User: The site I want to bind on this target is chemically mixed. An acidic helix face lies near basic side chains, greasy patches sit between them, and a loop exposes backbone that needs polar partners. A binder has to match all of that at once. The target is the putative N-acetyltransferase YafP from Roseobacteraceae, possibly just one domain of it, and the binder is a 71-residue minibinder.
Target sequence: MPIEIRPLTPEDAETAAEIFFDAVHYGTADVYSLEQRTAWAGRVVNPNGWLRKFENTSGFAADIDDSMVGFMTLDAAGYIDLAFVKAELSGRGIGKLLYRQIEARAKAENLPRLTSEASTKAKPFFMRMGWQVDKEQAVTKNGISLTNFKMSKQLDAICRSASSRTTAKQRG
Starting binder sequence: QKLLKLSKEESDRAFIDFTYLYPQYKKLYKRNGEEFDPEDFFDFMEYLLKGTPYEEAFKEFKEEFKRNFQQ

Modelled complex:
Amino acid sequence: MPIEIRPLTPEDAETAAEIFFDAVHYGTADVYSLEQRTAWAGRVVNPNGWLRKFENTSGFAADIDDSMVGFMTLDAAGYIDLAFVKAELSGRGIGKLLYRQIEARAKAENLPRLTSEASTKAKPFFMRMGWQVDKEQAVTKNGISLTNFKMSKQLDAICRSASSRTTAKQRG
Amino acid sequence: QKLLKLSKEESDRAFIDFTYLYPQYKKLYKRNGEEFDPEDFFDFMEYLLKGTPYEEAFKEFKEEFKRNFQQ
């Protein structure tokens, strides 16, 4: 079945809440306990607040057969807040297709880098996309501690952090 | 006679599974060309769970689900 990528819209909010619930509970069970997953995603899907999450954020949705199966968001600062795919469809390249669109958008907007706070489950995905781990941390959700990771990726070919370009311009 | 109650962990797992079953039931309506009504899912599940320890858990789930879907 072909995967189609499109802009995320506020009308996607309810389905996004369902995907988030699915991905957390069934997609992270190998790295987070039931208590941790419930503290993060709740025990009943809750679409409240999801419309607000999309009002000031851009992003992309992935569709199969006109049904959204994954999504990823990007804010104006280059922060990826949400990146989720239905657990049963994990490992089929959907996350990579979404991420390619995010990175292309970020480059077109001249953002120098991307940042995120990746779950223990999402960390390997971001590393495969060329990101680095900046910090391992514990975050508290509803009184329960979960480990996640501050991660980043430099996008800026103009960012002269690579001193090789500065060295190439040096006069002898 | 109320002989057994679900633990918190059992209740939370049941709620999660009820939430997972909701879209599966909704697919049955789409396949049959019918307009989906969440009350049909609730009625079906209450019938299925009647007389089990999960009967009361599902009633609680239904109320929380309905609250979560108000705008």
How does the binder meet the site, and how far can I trust the comparisons?

Advisor: Binder helices 1 and 3 do the work. On helix 1, I16 packs among target F21, H25, Y26 and R43, D12 forms a salt bridge with target R43, and K26 forms one with target E18. On helix 3, E64 also pairs with target R43, F61 and F65 cover target V44, and N68 and F69 meet the loop around target V45 to N48. As for trust, "better" and "worse" here are read from how good the interface looks in predicted structures, so poses and outcomes alike are computed, not measured. The starting design is the current lead, and each mutant is compared with whichever lead stands at the time.

User: Take E9M, on helix 1. Is this mutant an improvement over the current lead for binding the target?

Advisor: No, it's a large step backward in the predictions. E9 packs on target L34 in the lead, while the M9 mutant no longer gives a dependable predicted complex. The mutation removes a negative charge, but the contacts don't explain the size of the drop, since M9 could be expected to suit a greasy neighbor. E9 stays.

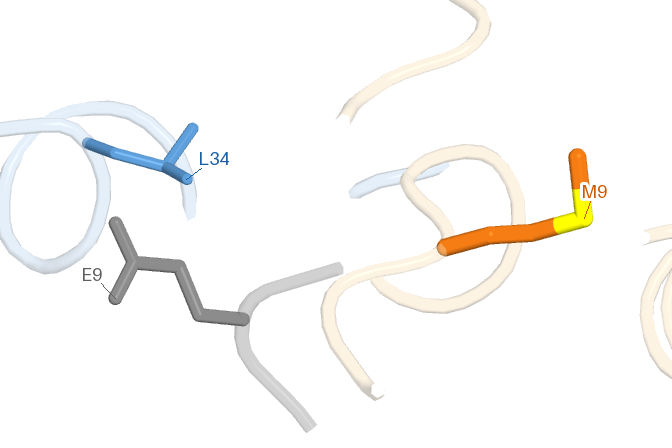
Close-up of E9M, with the old side chain gray, the new one orange and target L34 blue. Each close-up shows one of several predicted models, with close polar atoms joined by dashes; only those that persist from model to model count as bonds in the text.

User: What about E9K, K26V and F61L together? Would this mutant hurt the binder's predicted grip on the target?

Advisor: Yes, it would weaken predicted binding badly, and the lead is unchanged. In the lead, E9 packs on target L34, K26 pairs with target E18, and F61 on helix 3 packs on target V44. The model finds no reliable placement for the triple mutant. V26 has no charge to offer E18, which probably costs something, but the three mutations can't be separated here.

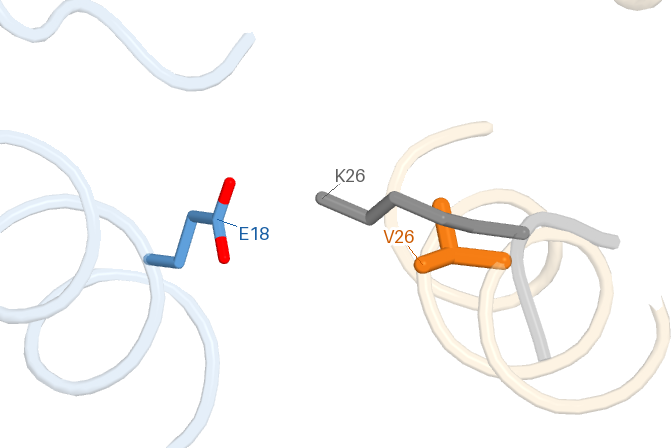
Close-up of K26V, with target E18.

User: Then F61L by itself. Is this mutant predicted to bind the target more strongly?

Advisor: No, it appears to bind much more weakly. F61 covers target V44, and with L61 the predicted complex becomes unreliable. Leucine is still greasy, so the loss suggests that the larger aromatic side chain matters here. This mutation alone could account for much of the previous mutant's failure. F61 stays.

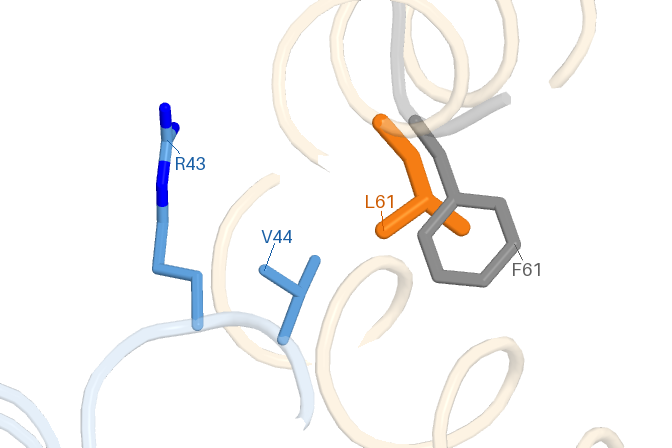
Close-up of F61L, with target R43 and V44.

User: Next, D12F, F15M and E64W together. Is this mutant an improvement over the current lead?

Advisor: No, it's a large step backward by prediction, and the lead stands. D12 and E64 both form salt bridges with target R43, and E64 also packs on target V44, as F15 does along with R43. The mutant has no trustworthy pose. Replacing both acids with uncharged aromatics likely leaves R43 poorly matched, though F15M can't be ruled out as a contributor.

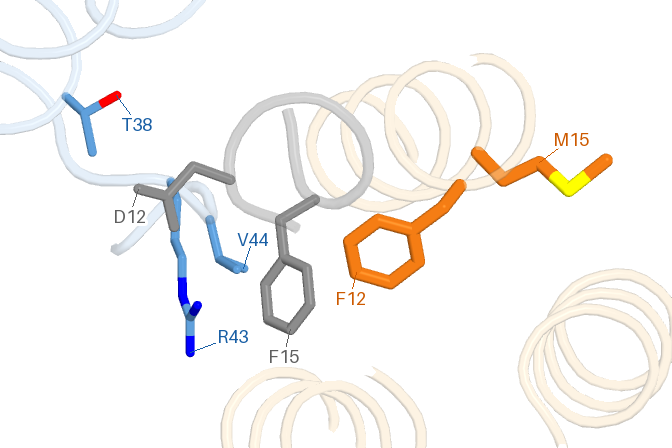
Close-up of D12F and F15M, with target T38, R43 and V44.

User: Q70S sits near the end of helix 3. Would this mutant hurt the predicted grip?

Advisor: No, predicted binding should hold steady. Q70 makes no lasting contact with the target, and S70 only grazes target N48. With so little touching on either side of the swap, a neutral result is unsurprising. The current lead keeps Q70.

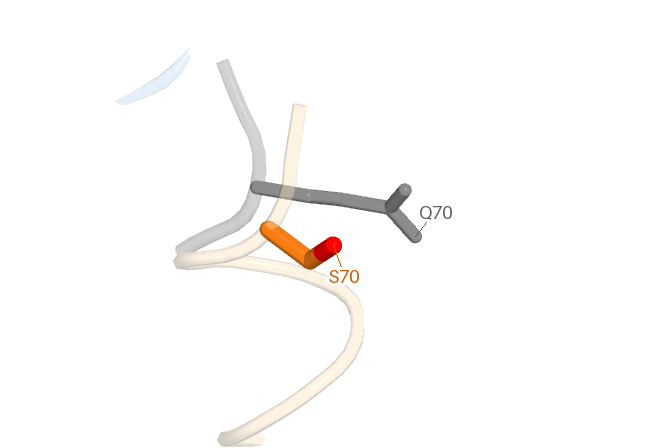
Close-up of Q70S, with no target residue near enough to be drawn.

User: And F15L, on helix 1? Is this mutant predicted to bind more strongly?

Advisor: No, it appears comparable. L15 keeps the packing of F15 on target R43 and V44, and binder E60 gains a salt bridge with R43. Either greasy side chain seems able to fill this spot, so an aromatic ring looks less necessary here than at position 61. F15 remains in the lead.

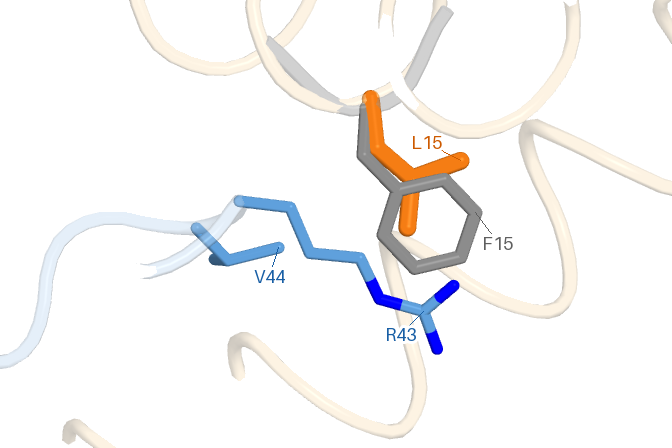
Close-up of F15L, with target R43 and V44.

User: Try E9D, F15M and N68R together. Is this mutant an improvement over the current lead?

Advisor: No, it's predicted to be far worse, so the lead is kept. In the lead, the N68 side chain hydrogen-bonds to the backbone of target V45 and packs on target N46, while its own backbone hydrogen-bonds to target N48. E9 packs on target L34, and F15 on R43 and V44. None of this survives in a dependable pose. R68 is bulkier and charged, which may suit the loop poorly, but the other two mutations share the blame.

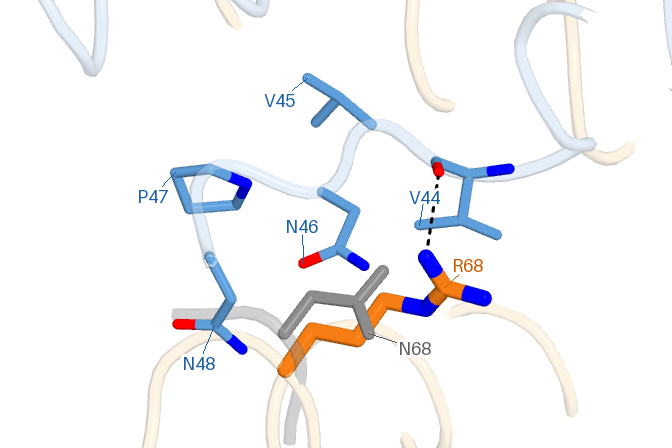
Close-up of N68R, with target V44, V45, N46, P47 and N48.

User: Now D12R, F15M and K30H. Would this mutant hurt the predicted grip?

Advisor: Yes, it would weaken it severely, and the lead doesn't change. D12 pairs with target R43, so R12 would set positive against positive, a likely source of trouble. F15 packs on R43 and V44, while K30 has no lasting target contact. The mutant's predicted pose can't be relied on, and the trial doesn't isolate any one mutation.

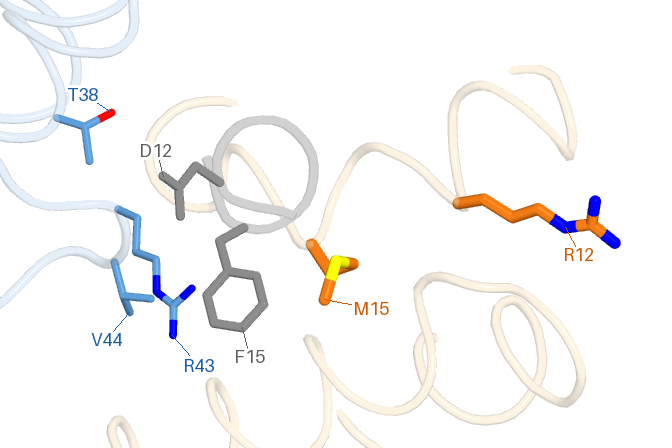
Close-up of D12R and F15M, with target T38, R43 and V44.

User: Consider R13Q and Y20R on helix 1 with F69Y on helix 3. Is this mutant predicted to bind more strongly?

Advisor: Yes, it appears to bind more strongly, and it becomes the current lead. R13 packs on target L34 but sits near target R37, a like charge; Q13 removes that clash of charges and lightly touches Y26, L34 and R37. R20 keeps the packing of Y20 on target Y26 and adds a salt bridge with target D22. Y69 keeps the contacts of F69 with target E14, V45 and P47 and adds a hydrogen bond to target E18. Better polar matching plausibly helps, but the gain belongs to the set.

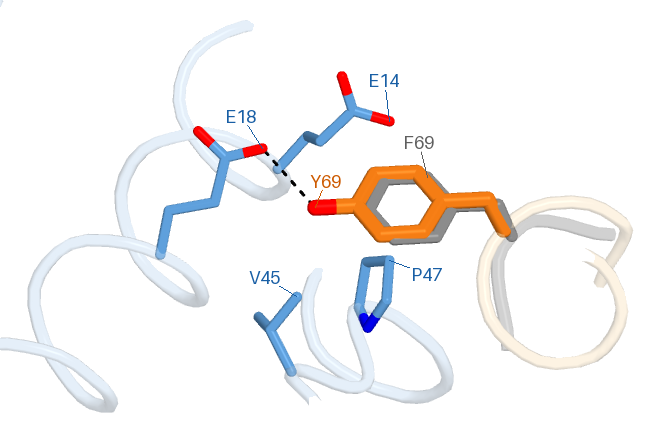
Close-up of F69Y, with target E14, E18, V45 and P47.

User: On that lead, I16H, E64D and Q71Y. Is this mutant an improvement?

Advisor: No, it's a large predicted step backward, and the lead from the previous trial stands. I16 packs on target F21, H25, Y26 and R43, and its backbone hydrogen-bonds to Y26 and R43. E64 pairs with R43 and packs on V44; Q71 merely brushes N48. The mutant yields no convincing complex. Polar H16 probably fits the greasy pocket less well, but D64, though still acidic, is shorter and may contribute too.

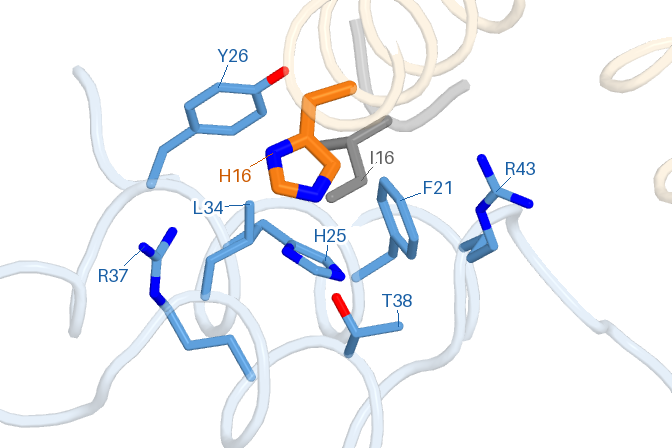
Close-up of I16H, with target F21, H25, Y26, L34, R37, T38 and R43.

User: Y69H changes one of the new residues. Would this mutant hurt the predicted grip?

Advisor: No, predicted binding should hold steady. H69 keeps only the packing on target P47, losing contact with E14 and V45 and the hydrogen bond to E18. Meanwhile, the N68 side chain gains a hydrogen bond to the backbone of target V44, which may offset part of the loss. Y69 stays in the current lead.

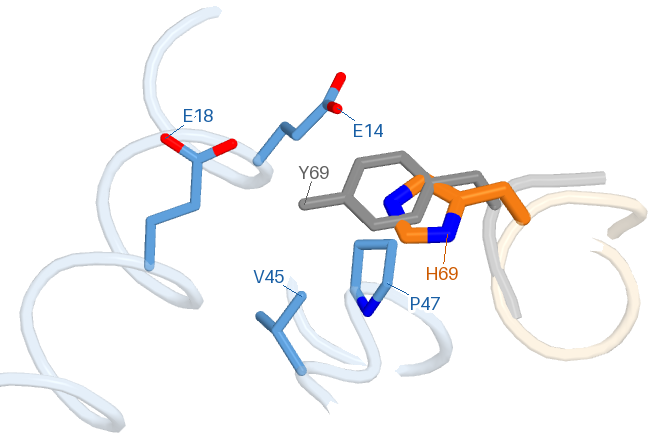
Close-up of Y69H, with target E14, E18, V45 and P47.

User: What of E9Q, E64K and R67F together? Is this mutant predicted to bind more strongly?

Advisor: No, it appears to bind far more weakly, and the lead is retained. E64 forms a salt bridge with target R43, whereas K64 would bring a like charge to it, a probable penalty. E9 packs on target L34, and R67 barely reaches N48. The mutant's pose is too uncertain to read, so E9Q and R67F may matter as well.

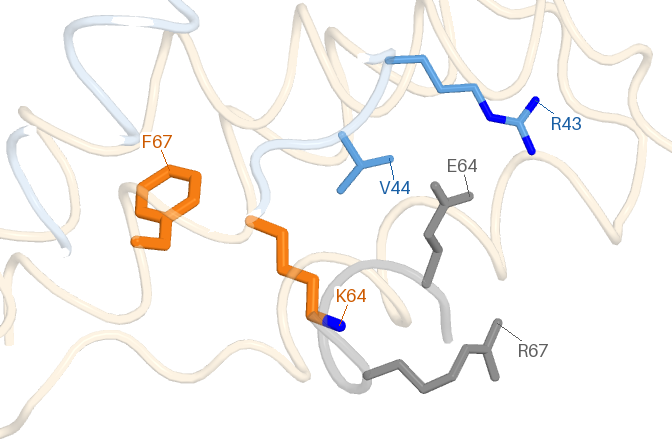
Close-up of E64K and R67F, with target R43 and V44.

User: P23V, on helix 1. Is this mutant an improvement over the current lead?

Advisor: Yes, it's a predicted improvement, and V23 joins the lead. P23 only skims target E18, while V23 packs on it. The N68 side chain also gains a hydrogen bond to the backbone of target V44. The fuller contacts fit the gain, though they don't show which matters more.

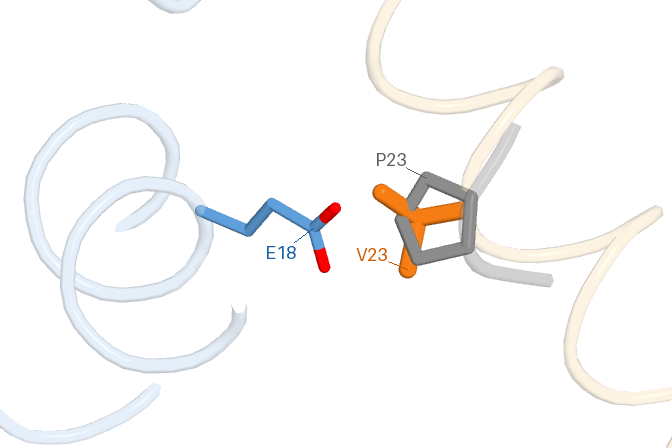
Close-up of P23V, with target E18.

User: With V23 in place, T19Q. Would this mutant hurt the predicted grip?

Advisor: No, it would improve it, and Q19 is carried forward. T19 packs on target F21 and V45; Q19 keeps both contacts and adds a side-chain hydrogen bond to the backbone of V45. There is a cost: F65 no longer packs on target V44, and N68 loses its hydrogen bond to the V44 backbone. The longer polar side chain seems to repay those losses.

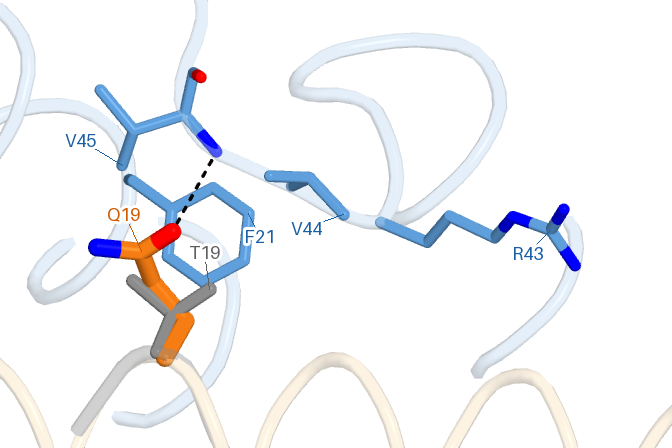
Close-up of T19Q, with target F21, R43, V44 and V45.

User: Y47K is on helix 2. Is this mutant predicted to bind more strongly?

Advisor: No, it appears comparable. Neither Y47 nor K47 makes a lasting contact with the target, so even a change from aromatic to charged has little to act on. The lead keeps Y47.

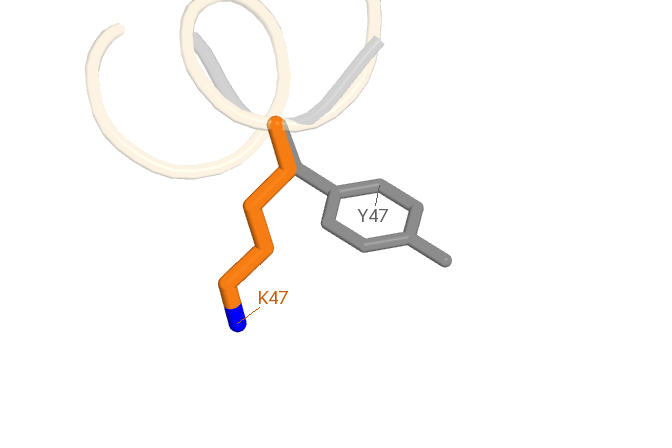
Close-up of Y47K, with no target residue near enough to be drawn.

User: And E35K, in a binder loop? Is this mutant an improvement over the current lead?

Advisor: No, it's on par in the predictions. E35 and K35 both lack steady target contacts, so reversing the charge there apparently changes little at the interface. E35 stays.

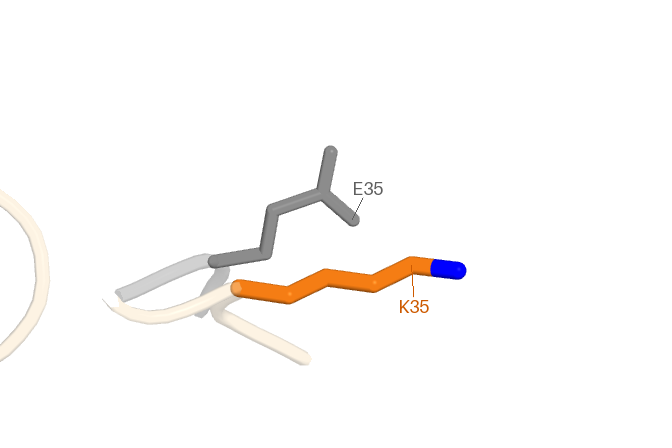
Close-up of E35K, with no target residue near enough to be drawn.

User: Which design is best overall, and what does this target want from a binder?

Advisor: The best is the lead carrying R13Q, T19Q, Y20R, P23V and F69Y, predicted to be far better than the starting design.
Final binder sequence: QKLLKLSKEESDQAFIDFQRLYVQYKKLYKRNGEEFDPEDFFDFMEYLLKGTPYEEAFKEFKEEFKRNYQQ

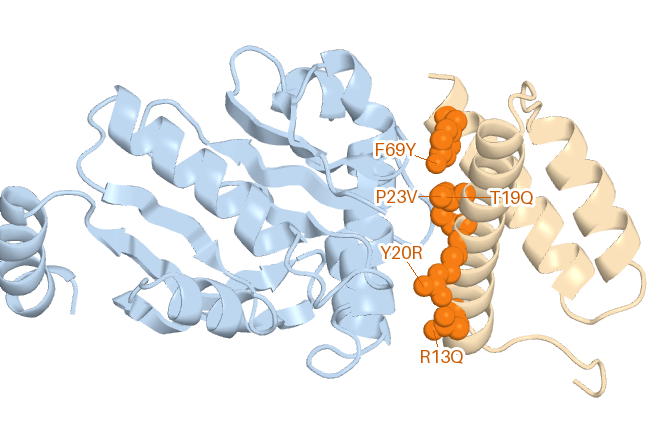
The whole final complex, with the target pale blue, the binder pale orange and the changed side chains as orange spheres.

The predictions favor acids at binder positions 12 and 64 facing target R43; every mutant that altered either one fared far worse, always alongside other mutations. They favor a greasy side chain at 16, though I16H was never tried alone, and phenylalanine at 61, where leucine alone failed. Position 15 accepts phenylalanine or leucine; methionine appeared only in failing combinations. E9 is best kept, even though its contact doesn't explain why.

Toward the target's acidic helix, basic side chains at 20 and 26 suit D22, E14 and E18, and valine at 23 packs on E18. Near the loop, N68 and Q19 offer polar side chains to exposed backbone. Tyrosine at 69 adds a polar contact, but histidine is predicted to do about as well.

What to avoid is positive charge facing R43, and probably near R37 too. K27 still sits close to target K86, a like charge that no mutant tests. Positions 35, 47 and 70 tolerated the changes tried, so they offer little leverage on predicted binding.